Minibinder design against cyclin from Giardia intestinalis

Target sequence: MSLKKVSLVAQQTLGYVAIFAAQVSGELDPMSMYGYFLNLVLRSRCELHIFVYASCVAYNVFCIWTGQLSALHVRRIFLAALSLSYNLLSDTGAEASAWAGVADDSLSETELARLQQWVLSVTGWNIHLLSSDIDRIWASILKGRSISPSAPLSC

Starting binder: SEEFKRRIRERIDELEDIAQELPDKKFKHEVAVYQTQRLAAATSSGGEKEKAAKTVAKLDAKIDALSDALNEVLEIIDELEEMLQ

Folding the sequences together gives this model.
């Protein structure tokens, strides 16, 4: 597969997730989320399927958590979900200090570890998603932007 | 022959340039759908909601056309790359 083809698939995927994240945060313009996710993927060099997995973990957090979420909180939840998914799906894993440096220099490794623990707590430590879970959740992410513009997230 | 392979590579490059433009156009329309739907949800005006639905339908048609074009271009690229094997 050429580099250009991989870039095109990644751009579409990041776009879908950016629109979904903007819906969660209440932002009208999803371009800030798109830039954040693009930077995350490029700096982490994670495979795209890991990013999709992480988006599904984040989706479950957003479905369960009833509190108010700012754009910053949404971005940090995605970072924590991504680092957890990377460690789960990758043979090599990465330290919290490496992940903290990926997204935001103002976020310490201790703060990231607390966010990871919080994500695990909210989901009841259930982040092992089956392929059918991924398919269902991904369809819901795509559906949210095209069918029900203001509807609450459905679980 | 080498001339045949060179022409195939040139065609792939042309198609990749076209394919590179399609996701950006598609994404802009997807954003417009989201923004149109979001703004329509904030109003109680039935007339404005109906106008938004028509705008979304037009954007969705453009998105579908771009998705079809992108898939077709990528399939042709795959076929041409196989000819270089």
């Amino acid at each position: 597969m050429s580099l250009k083809k991989v870039s095109l698939v990644a751009q579409q995927t990041l776009g879908y997730v950016a629109i979904f994240a903007a819906q969660v945060s209440g932002e009208l313009d999803p371009m800030s989320m798109y830039g954040y996710f693009l930077n995350l993927v490029l700096r982490s060099r994670c495979e795209l399927h890991i990013f999709v997995y992480a988006s599904c973990v984040a989706y479950n957090v957003f479905c369960i958590w009833t509190g108010q979420l700012s754009a910053l909180h949404v971005r940090r939840i995605f970072l924590a979900a991504l680092s957890l998914s990377y460690n789960l799906l990758s043979d090599t894993g990465a330290e919290a200090s490496a992940w903290a440096g990926v997204a935001d220099d103002s976020l310490s490794e201790t703060e990231l570890a607390r966010l990871q623990q919080w994500v695990l707590s909210v989901t009841g430590w259930n982040i092992h998603l089956l392929s059918s879970d991924i398919d269902r959740i991904w369809a819901s992410i795509l559906k949210g932007r095209s069918i029900s513009p203001s509807a609450p997230l459905s679980c | 022959s080498e001339e045949f392979k060179r022409r195939i590579r040139e065609r792939i490059d042309e198609l990749e340039d076209i394919a590179q433009e399609l996701p950006d156009k598609k994404f802009k329309h997807e954003v417009a759908v989201y923004q149109t739907q979001r703004l329509a949800a904030a109003t109680s005006s039935g007339g404005e909601k109906e106008k938004a639905a028509k705008t979304v339908a037009k954007l969705d048609a453009k998105i579908d056309a771009l998705s079809d074009a992108l898939n077709e271009v990528l399939e042709i690229i795959d076929e041409l790359e196989e000819m270089l094997q």

All structures and binding outcomes described here were predicted by computation, and none was measured in an assay.

1. E30Y and Q35F were made on the starting design, the first parent. Binder Glu30 had formed a salt bridge with target Arg145, and Gln35 had packed against target Leu28 and hydrogen-bonded to its backbone. The predicted effect on binding was a large impairment, so both edits were dropped. The variant could not be placed reliably on the target; the two aromatic rings may have fitted poorly where flexible polar side chains had been.

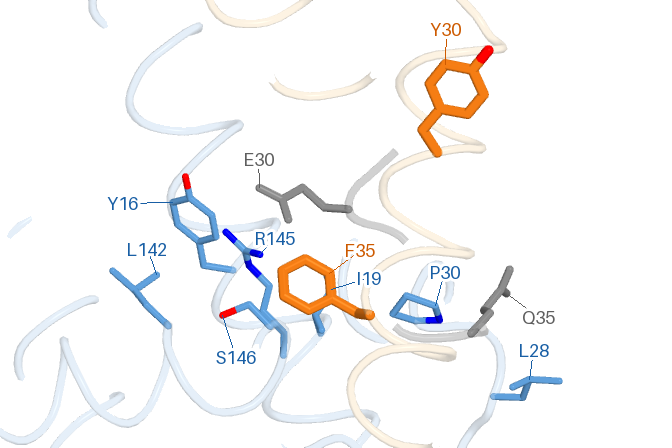
Q35F and E30Y laid onto the parent's pose near target Leu28, Pro30 and Arg145, with old side chains gray, new ones orange and target residues blue. Throughout, dashed lines are the polar contacts of just the one model drawn; the text follows the consensus of the predictions, so the two can differ.

2. E30Q neutralized the same glutamate, and Y34Q replaced a binder ring that had lain against target Ile19, Ala22, Gln23, Leu28 and Pro30. Predicted affinity went sharply down, and the parent stayed. No dependable pose emerged. Glutamine probably could not cover the largely nonpolar patch that the tyrosine had filled.

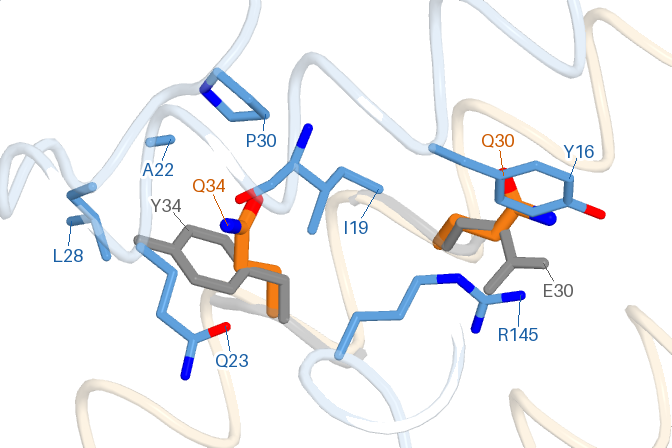
Y34Q and E30Q laid onto the parent's pose, with target Ile19, Ala22, Leu28 and Arg145.

3. K26R changed a first-helix lysine that hydrogen-bonded to target Gln12, while E81K changed a second-helix residue with no lasting target contact. Computed binding strength seemed level with the parent's, and neither edit was kept. Arg26 preserved the hydrogen bond, suggesting that one long, basic donor could stand in for another.

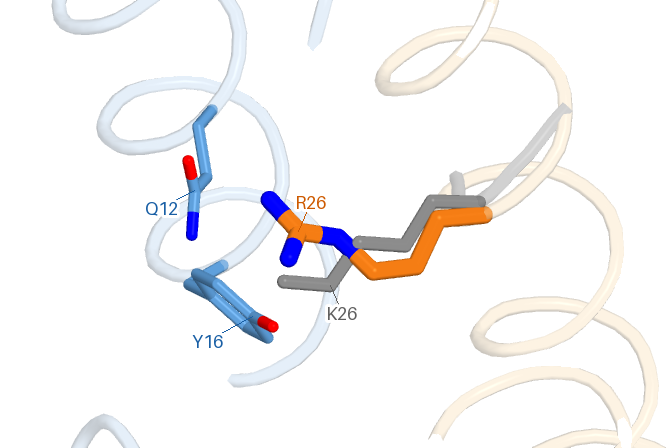
K26R beside target Gln12 and Tyr16.

4. E30Q and Q37L altered two first-helix residues: Glu30, paired with target Arg145, and Gln37, which rested on target Pro149. The prediction was a large improvement, and this variant became the parent. Gln30 now packed against target Ile19 and Leu37 against Arg145, while binder Pro23 and Lys26 gained contacts with target Gln11 and Tyr16, respectively. The Glu30 salt bridge was evidently dispensable. Leucine may have suited the hydrocarbon stem of the arginine, but neither edit was tested alone.

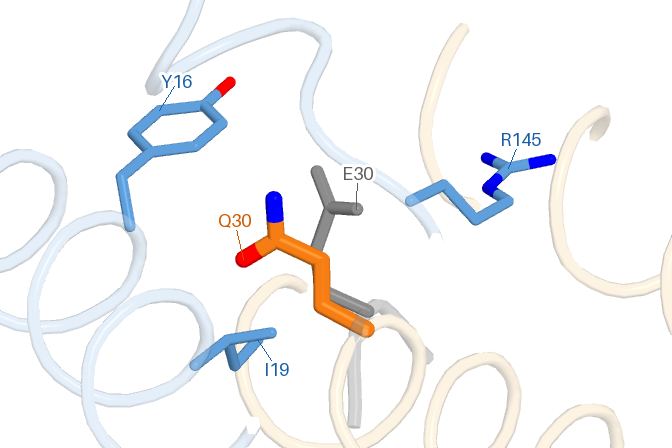
E30Q with target Tyr16, Ile19 and Arg145.

5. Y34F removed the hydroxyl from binder Tyr34, which hydrogen-bonded to the backbone of target Ala22 and Glu27, and L37M replaced the leucine on target Arg145. Predicted affinity was flat, so the parent was retained. Phe34 lost the hydrogen bonds but held most of the packing, and Met37 still reached Arg145. The ring appeared to matter more than its hydroxyl.

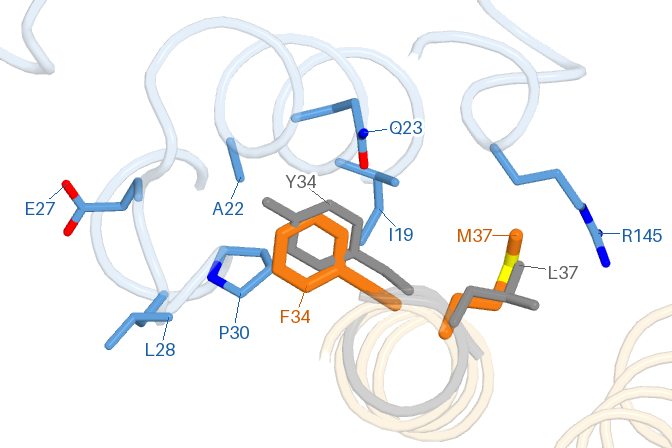
Y34F and L37M with target Ala22, Glu27, Pro30 and Arg145.

6. K26I replaced the lysine that hydrogen-bonded to target Gln12 and Tyr16, and Y34A removed the ring lying between target Ile19 and Pro30. Modelled binding looked far weaker than the parent's, and the edits were discarded. No reliable complex was obtained. Losing either the polar reach of the lysine or the broad aromatic surface could have been responsible.

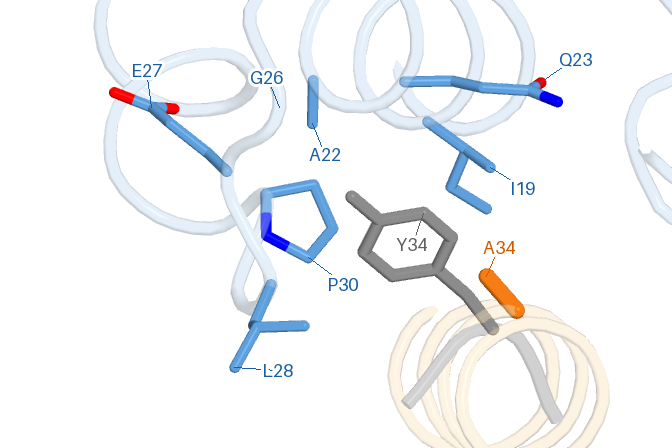
Y34A among target Ile19, Ala22, Gln23, Leu28 and Pro30.

7. V56L and D60L lay on the binder's second helix, where Val56 grazed target Arg145 and Asp60 formed a salt bridge with it. A severe impairment was predicted, and the parent stood. The variant had no settled pose. Two leucines would have offered the arginine's charged tip no partner, which may explain the loss.

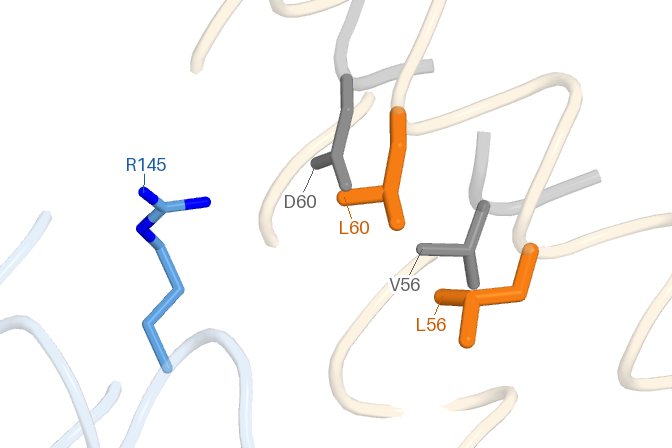
D60L and V56L beside target Arg145.

8. V31L and A41H enlarged two small first-helix residues, which packed against target Pro30 and Ile147, respectively. Expected affinity dropped steeply, and neither edit was carried forward. With no trustworthy pose to inspect, crowding at one site or both was only a possible cause.

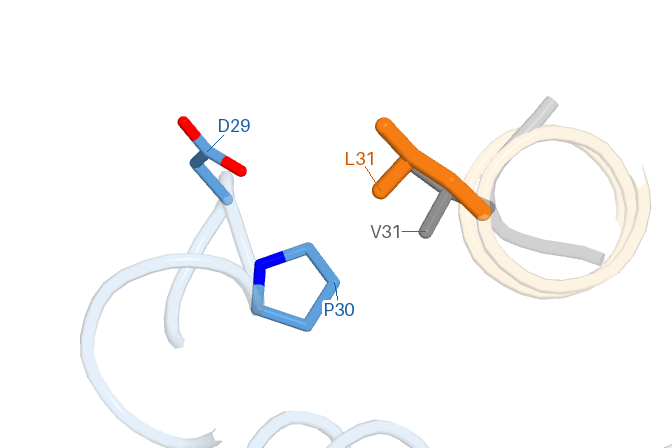
V31L next to target Asp29 and Pro30.

9. D60M replaced the aspartate paired with target Arg145, and I77P put proline at a second-helix position without steady target contact. Binding was computed to be much weaker than for the parent, which stayed. Neither new residue engaged the target, and binder Lys26, Gln30 and Leu37 lost their packing against target Tyr16, Ile19 and Arg145. The missing charge, a distorted helix or both could have loosened the interface.

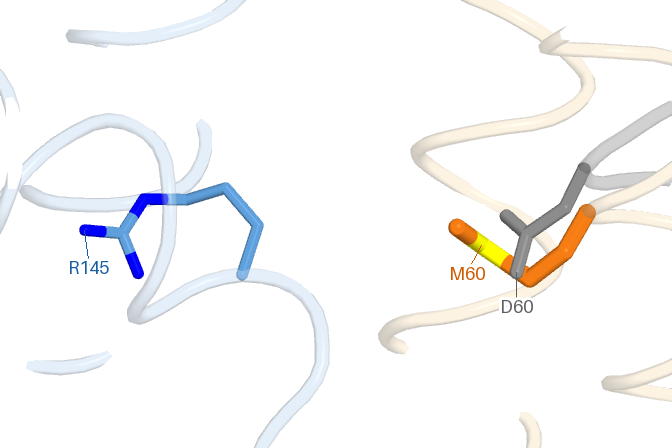
D60M with target Arg145.

10. Y34F again removed the hydroxyl that bonded to the target backbone, and L70F enlarged a second-helix leucine touching target Gln12. The predicted result was a wash, and the parent was kept. Phe70 reached target Leu8 as well as Gln12, but Phe34 lost target Ile19 and Leu28, and binder Gln35 also let go of Leu28. Gains along the target helix may have offset losses at its loop.

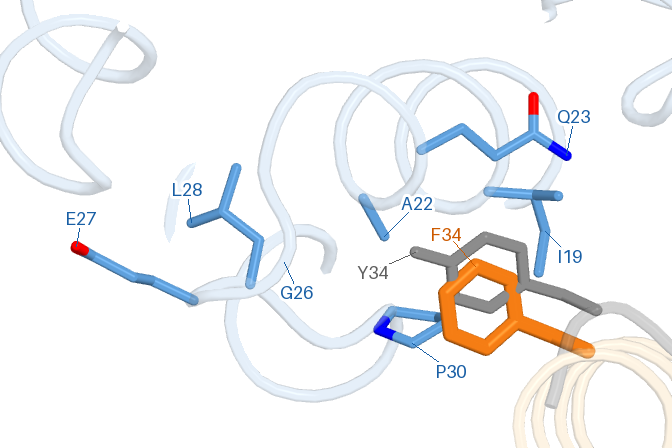
Y34F with target Ile19, Ala22, Gln23, Leu28 and Pro30.

11. E16K reversed the charge of a first-helix residue that brushed target Leu8, and L74F enlarged a second-helix leucine packed against target Leu8 and Val9. Predicted affinity fell a long way, so the edits were dropped. No convincing placement was found. The phenylalanine may have been too bulky, or the new lysine may have been repelled by target Lys4.

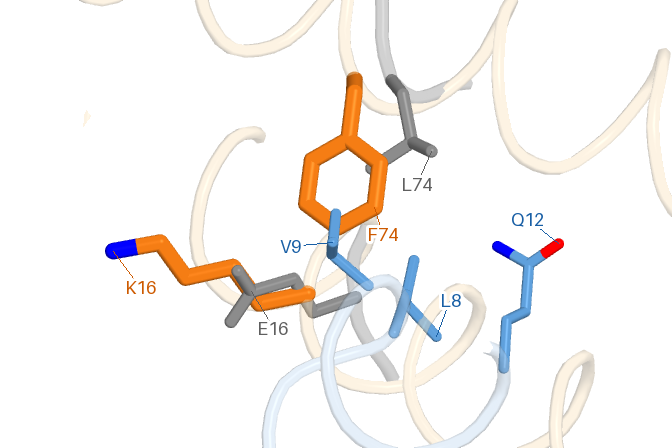
L74F and E16K laid onto the parent's pose near target Leu8, Val9 and Gln12.

12. T43S changed a binder loop residue with no persistent target contact, and L74P replaced the leucine on target Leu8 and Val9. Predicted binding strength seemed higher than the parent's, and this variant became the new parent. Ser43 still made no steady contact, and Pro74 only skimmed Leu8. Binder Lys26 gained packing against target Gln12, while Gln30 eased away from target Ile19. Proline usually disrupts helices and may have let the binder resettle, but the contacts did not clearly explain the gain.

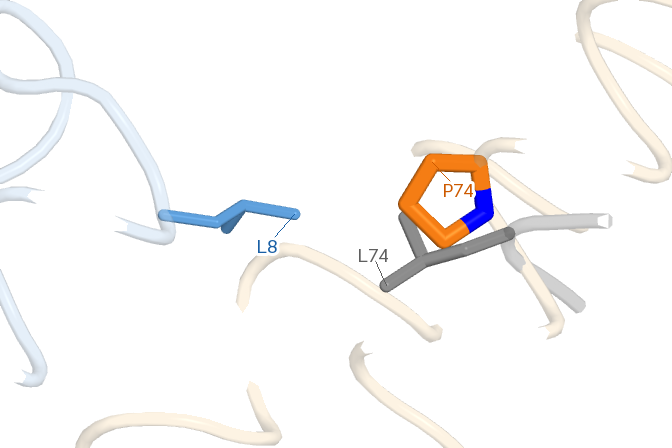
L74P beside target Leu8, with the old binder laid onto the new pose.

13. Q30S shortened a residue in light contact with target Tyr16 and Ile19, and V31P replaced the valine on target Pro30. The pair was predicted to impair binding greatly and was not kept. The pose was uncertain. Proline lacks a backbone amide hydrogen and could have bent the first helix between binder Phe27 and Tyr34.

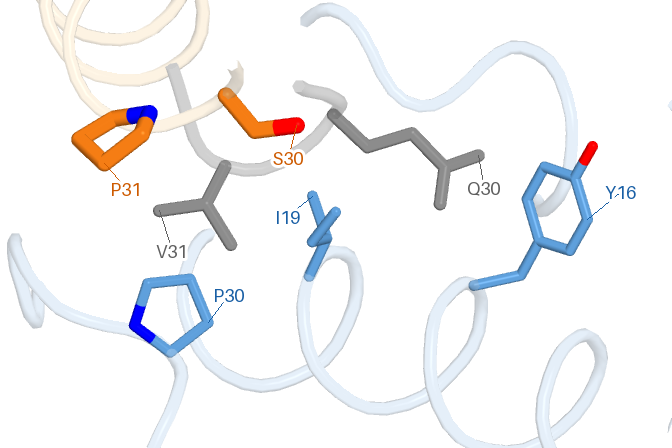
Q30S and V31P laid onto the parent's pose, with target Tyr16, Ile19 and Pro30.

14. P23S replaced a proline seated on target Leu8 and Gln11, and Q35F replaced the glutamine bonded to the backbone of target Leu28. Computed affinity was far down, and the parent remained. Ser23 made only glancing contacts, while Phe35 packed against target Leu28 and Pro30 without the hydrogen bond. Each edit gave up an interaction, so either could have contributed.

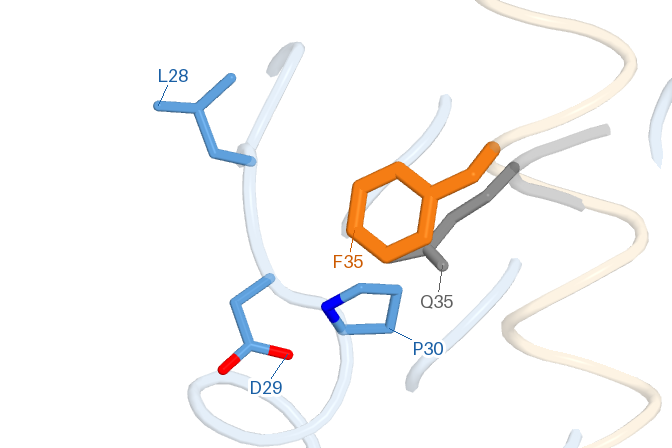
Q35F beside target Leu28, Asp29 and Pro30.

15. Q30I changed the glutamine near target Tyr16 and Ile19. R38I removed an arginine that lay on target Leu28 and hydrogen-bonded to the backbone of target Gly26 and Glu27. Modelled binding strength seemed far below the parent's, and both edits were set aside. No pose was dependable, but an isoleucine side chain cannot donate hydrogen bonds, so the hold on the target loop probably suffered.

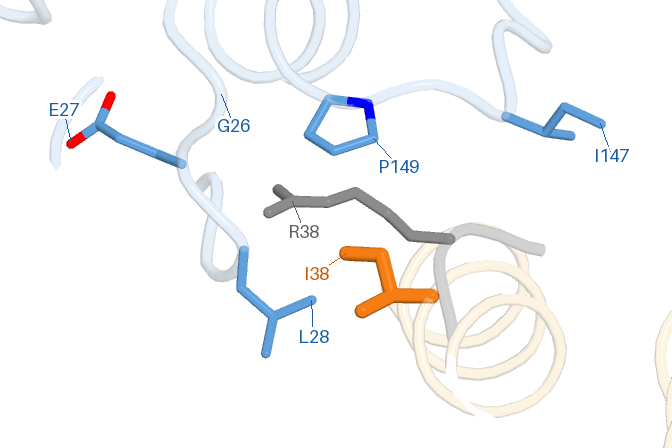
R38I laid onto the parent's pose near target Gly26, Glu27 and Leu28.

16. P23F enlarged the proline on target Leu8 and Gln11. F27Y added a hydroxyl to a ring nestled among the target's Gly15, Ala18, Ile19, Met31 and Tyr34. The prediction was a large impairment, and the parent stayed. Phe23 packed against Leu8, Gln11 and Gln12 of the target. Tyr27 hydrogen-bonded to the Gly15 backbone but kept packing only with Gly15 and Ile19, and binder Lys26 lost its bond to Gln12. The hydroxyl may have drawn the ring out of its nonpolar pocket, or Phe23 may have displaced Lys26.

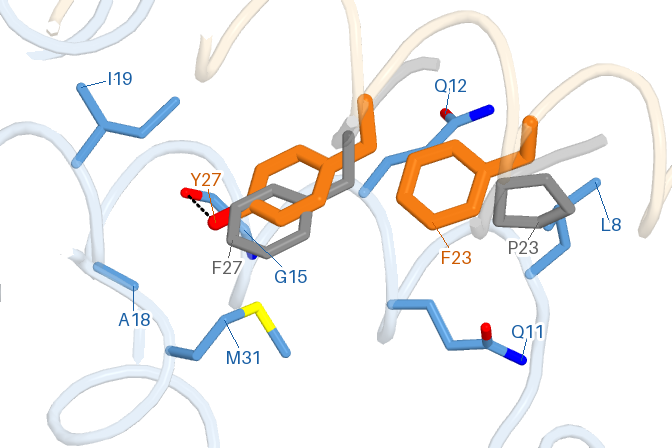
F27Y and P23F with target Leu8, Gln12, Gly15, Ile19 and Met31.

17. K26V removed the lysine bonded to target Gln12 and Tyr16, and Y34F removed the hydroxyl bonded to target Ala22 and Glu27. Predicted affinity dropped sharply, and the edits were discarded. The variant could not be positioned with confidence. Since Y34F had been tolerated in variants of the previous parent, the lost lysine was the likelier cause.

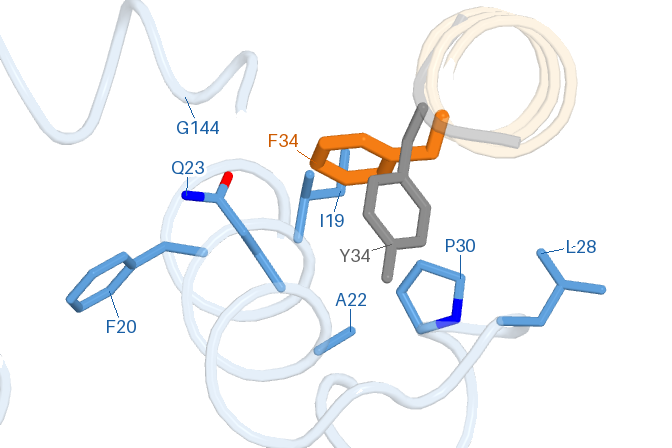
Y34F laid onto the parent's pose, with target Ile19, Ala22, Gln23 and Leu28.

18. F27Y changed the ring in the pocket around target Gly15 and Met31, and A41R replaced a first-helix alanine that no longer had a steady target contact. Expected binding strength was much lower than the parent's, and neither edit was kept. No reliable pose was found. A polar hydroxyl may again have been ill suited to the pocket, although the bulky arginine could not be ruled out.

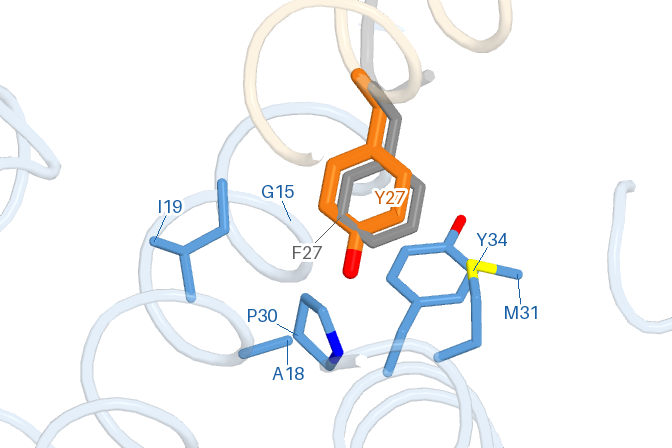
F27Y among target Gly15, Ala18, Ile19, Met31 and Tyr34.

The best design was variant 12, carrying E30Q, Q37L, T43S and L74P. It was predicted to bind far better than the start, with a confidently modelled interface.

Final binder: SEEFKRRIRERIDELEDIAQELPDKKFKHQVAVYQTLRLAAASSSGGEKEKAAKTVAKLDAKIDALSDALNEVPEIIDELEEMLQ

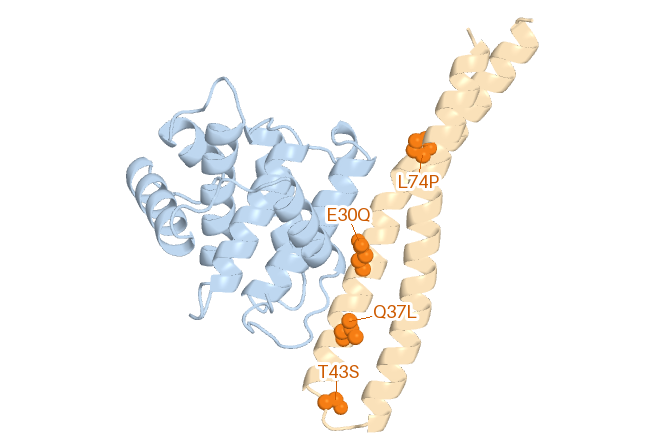
The whole final complex, with the target pale blue, the binder pale orange and side chains that differ from the start as orange spheres.

Against this target, the predictions favored an interface carried by the binder's first helix and two aromatic rings. Phe27 filled the nonpolar pocket around target Gly15, Ile19 and Met31, and tyrosine or phenylalanine at 34 covered target Ala22, Gln23 and Pro30. Compact Pro23 and Val31 sat on target Leu8 and Pro30. Polar side chains flanked this core: lysine or arginine at 26 for target Gln12, Gln35 and Arg38 for the target backbone from Gly26 to Leu28, and second-helix Asp60 for target Arg145. Neutral Gln30 with nonpolar Leu37, and Ser43 with Pro74, were favored as pairs.

The predictions disfavored variants that lost the ring at binder position 34, placed nonpolar residues at 26, 35, 38 or 60, added a hydroxyl at 27, replaced Pro23 or Val31, or enlarged Ala41. Because every variant carried two edits, each of these single-position preferences remained an inference.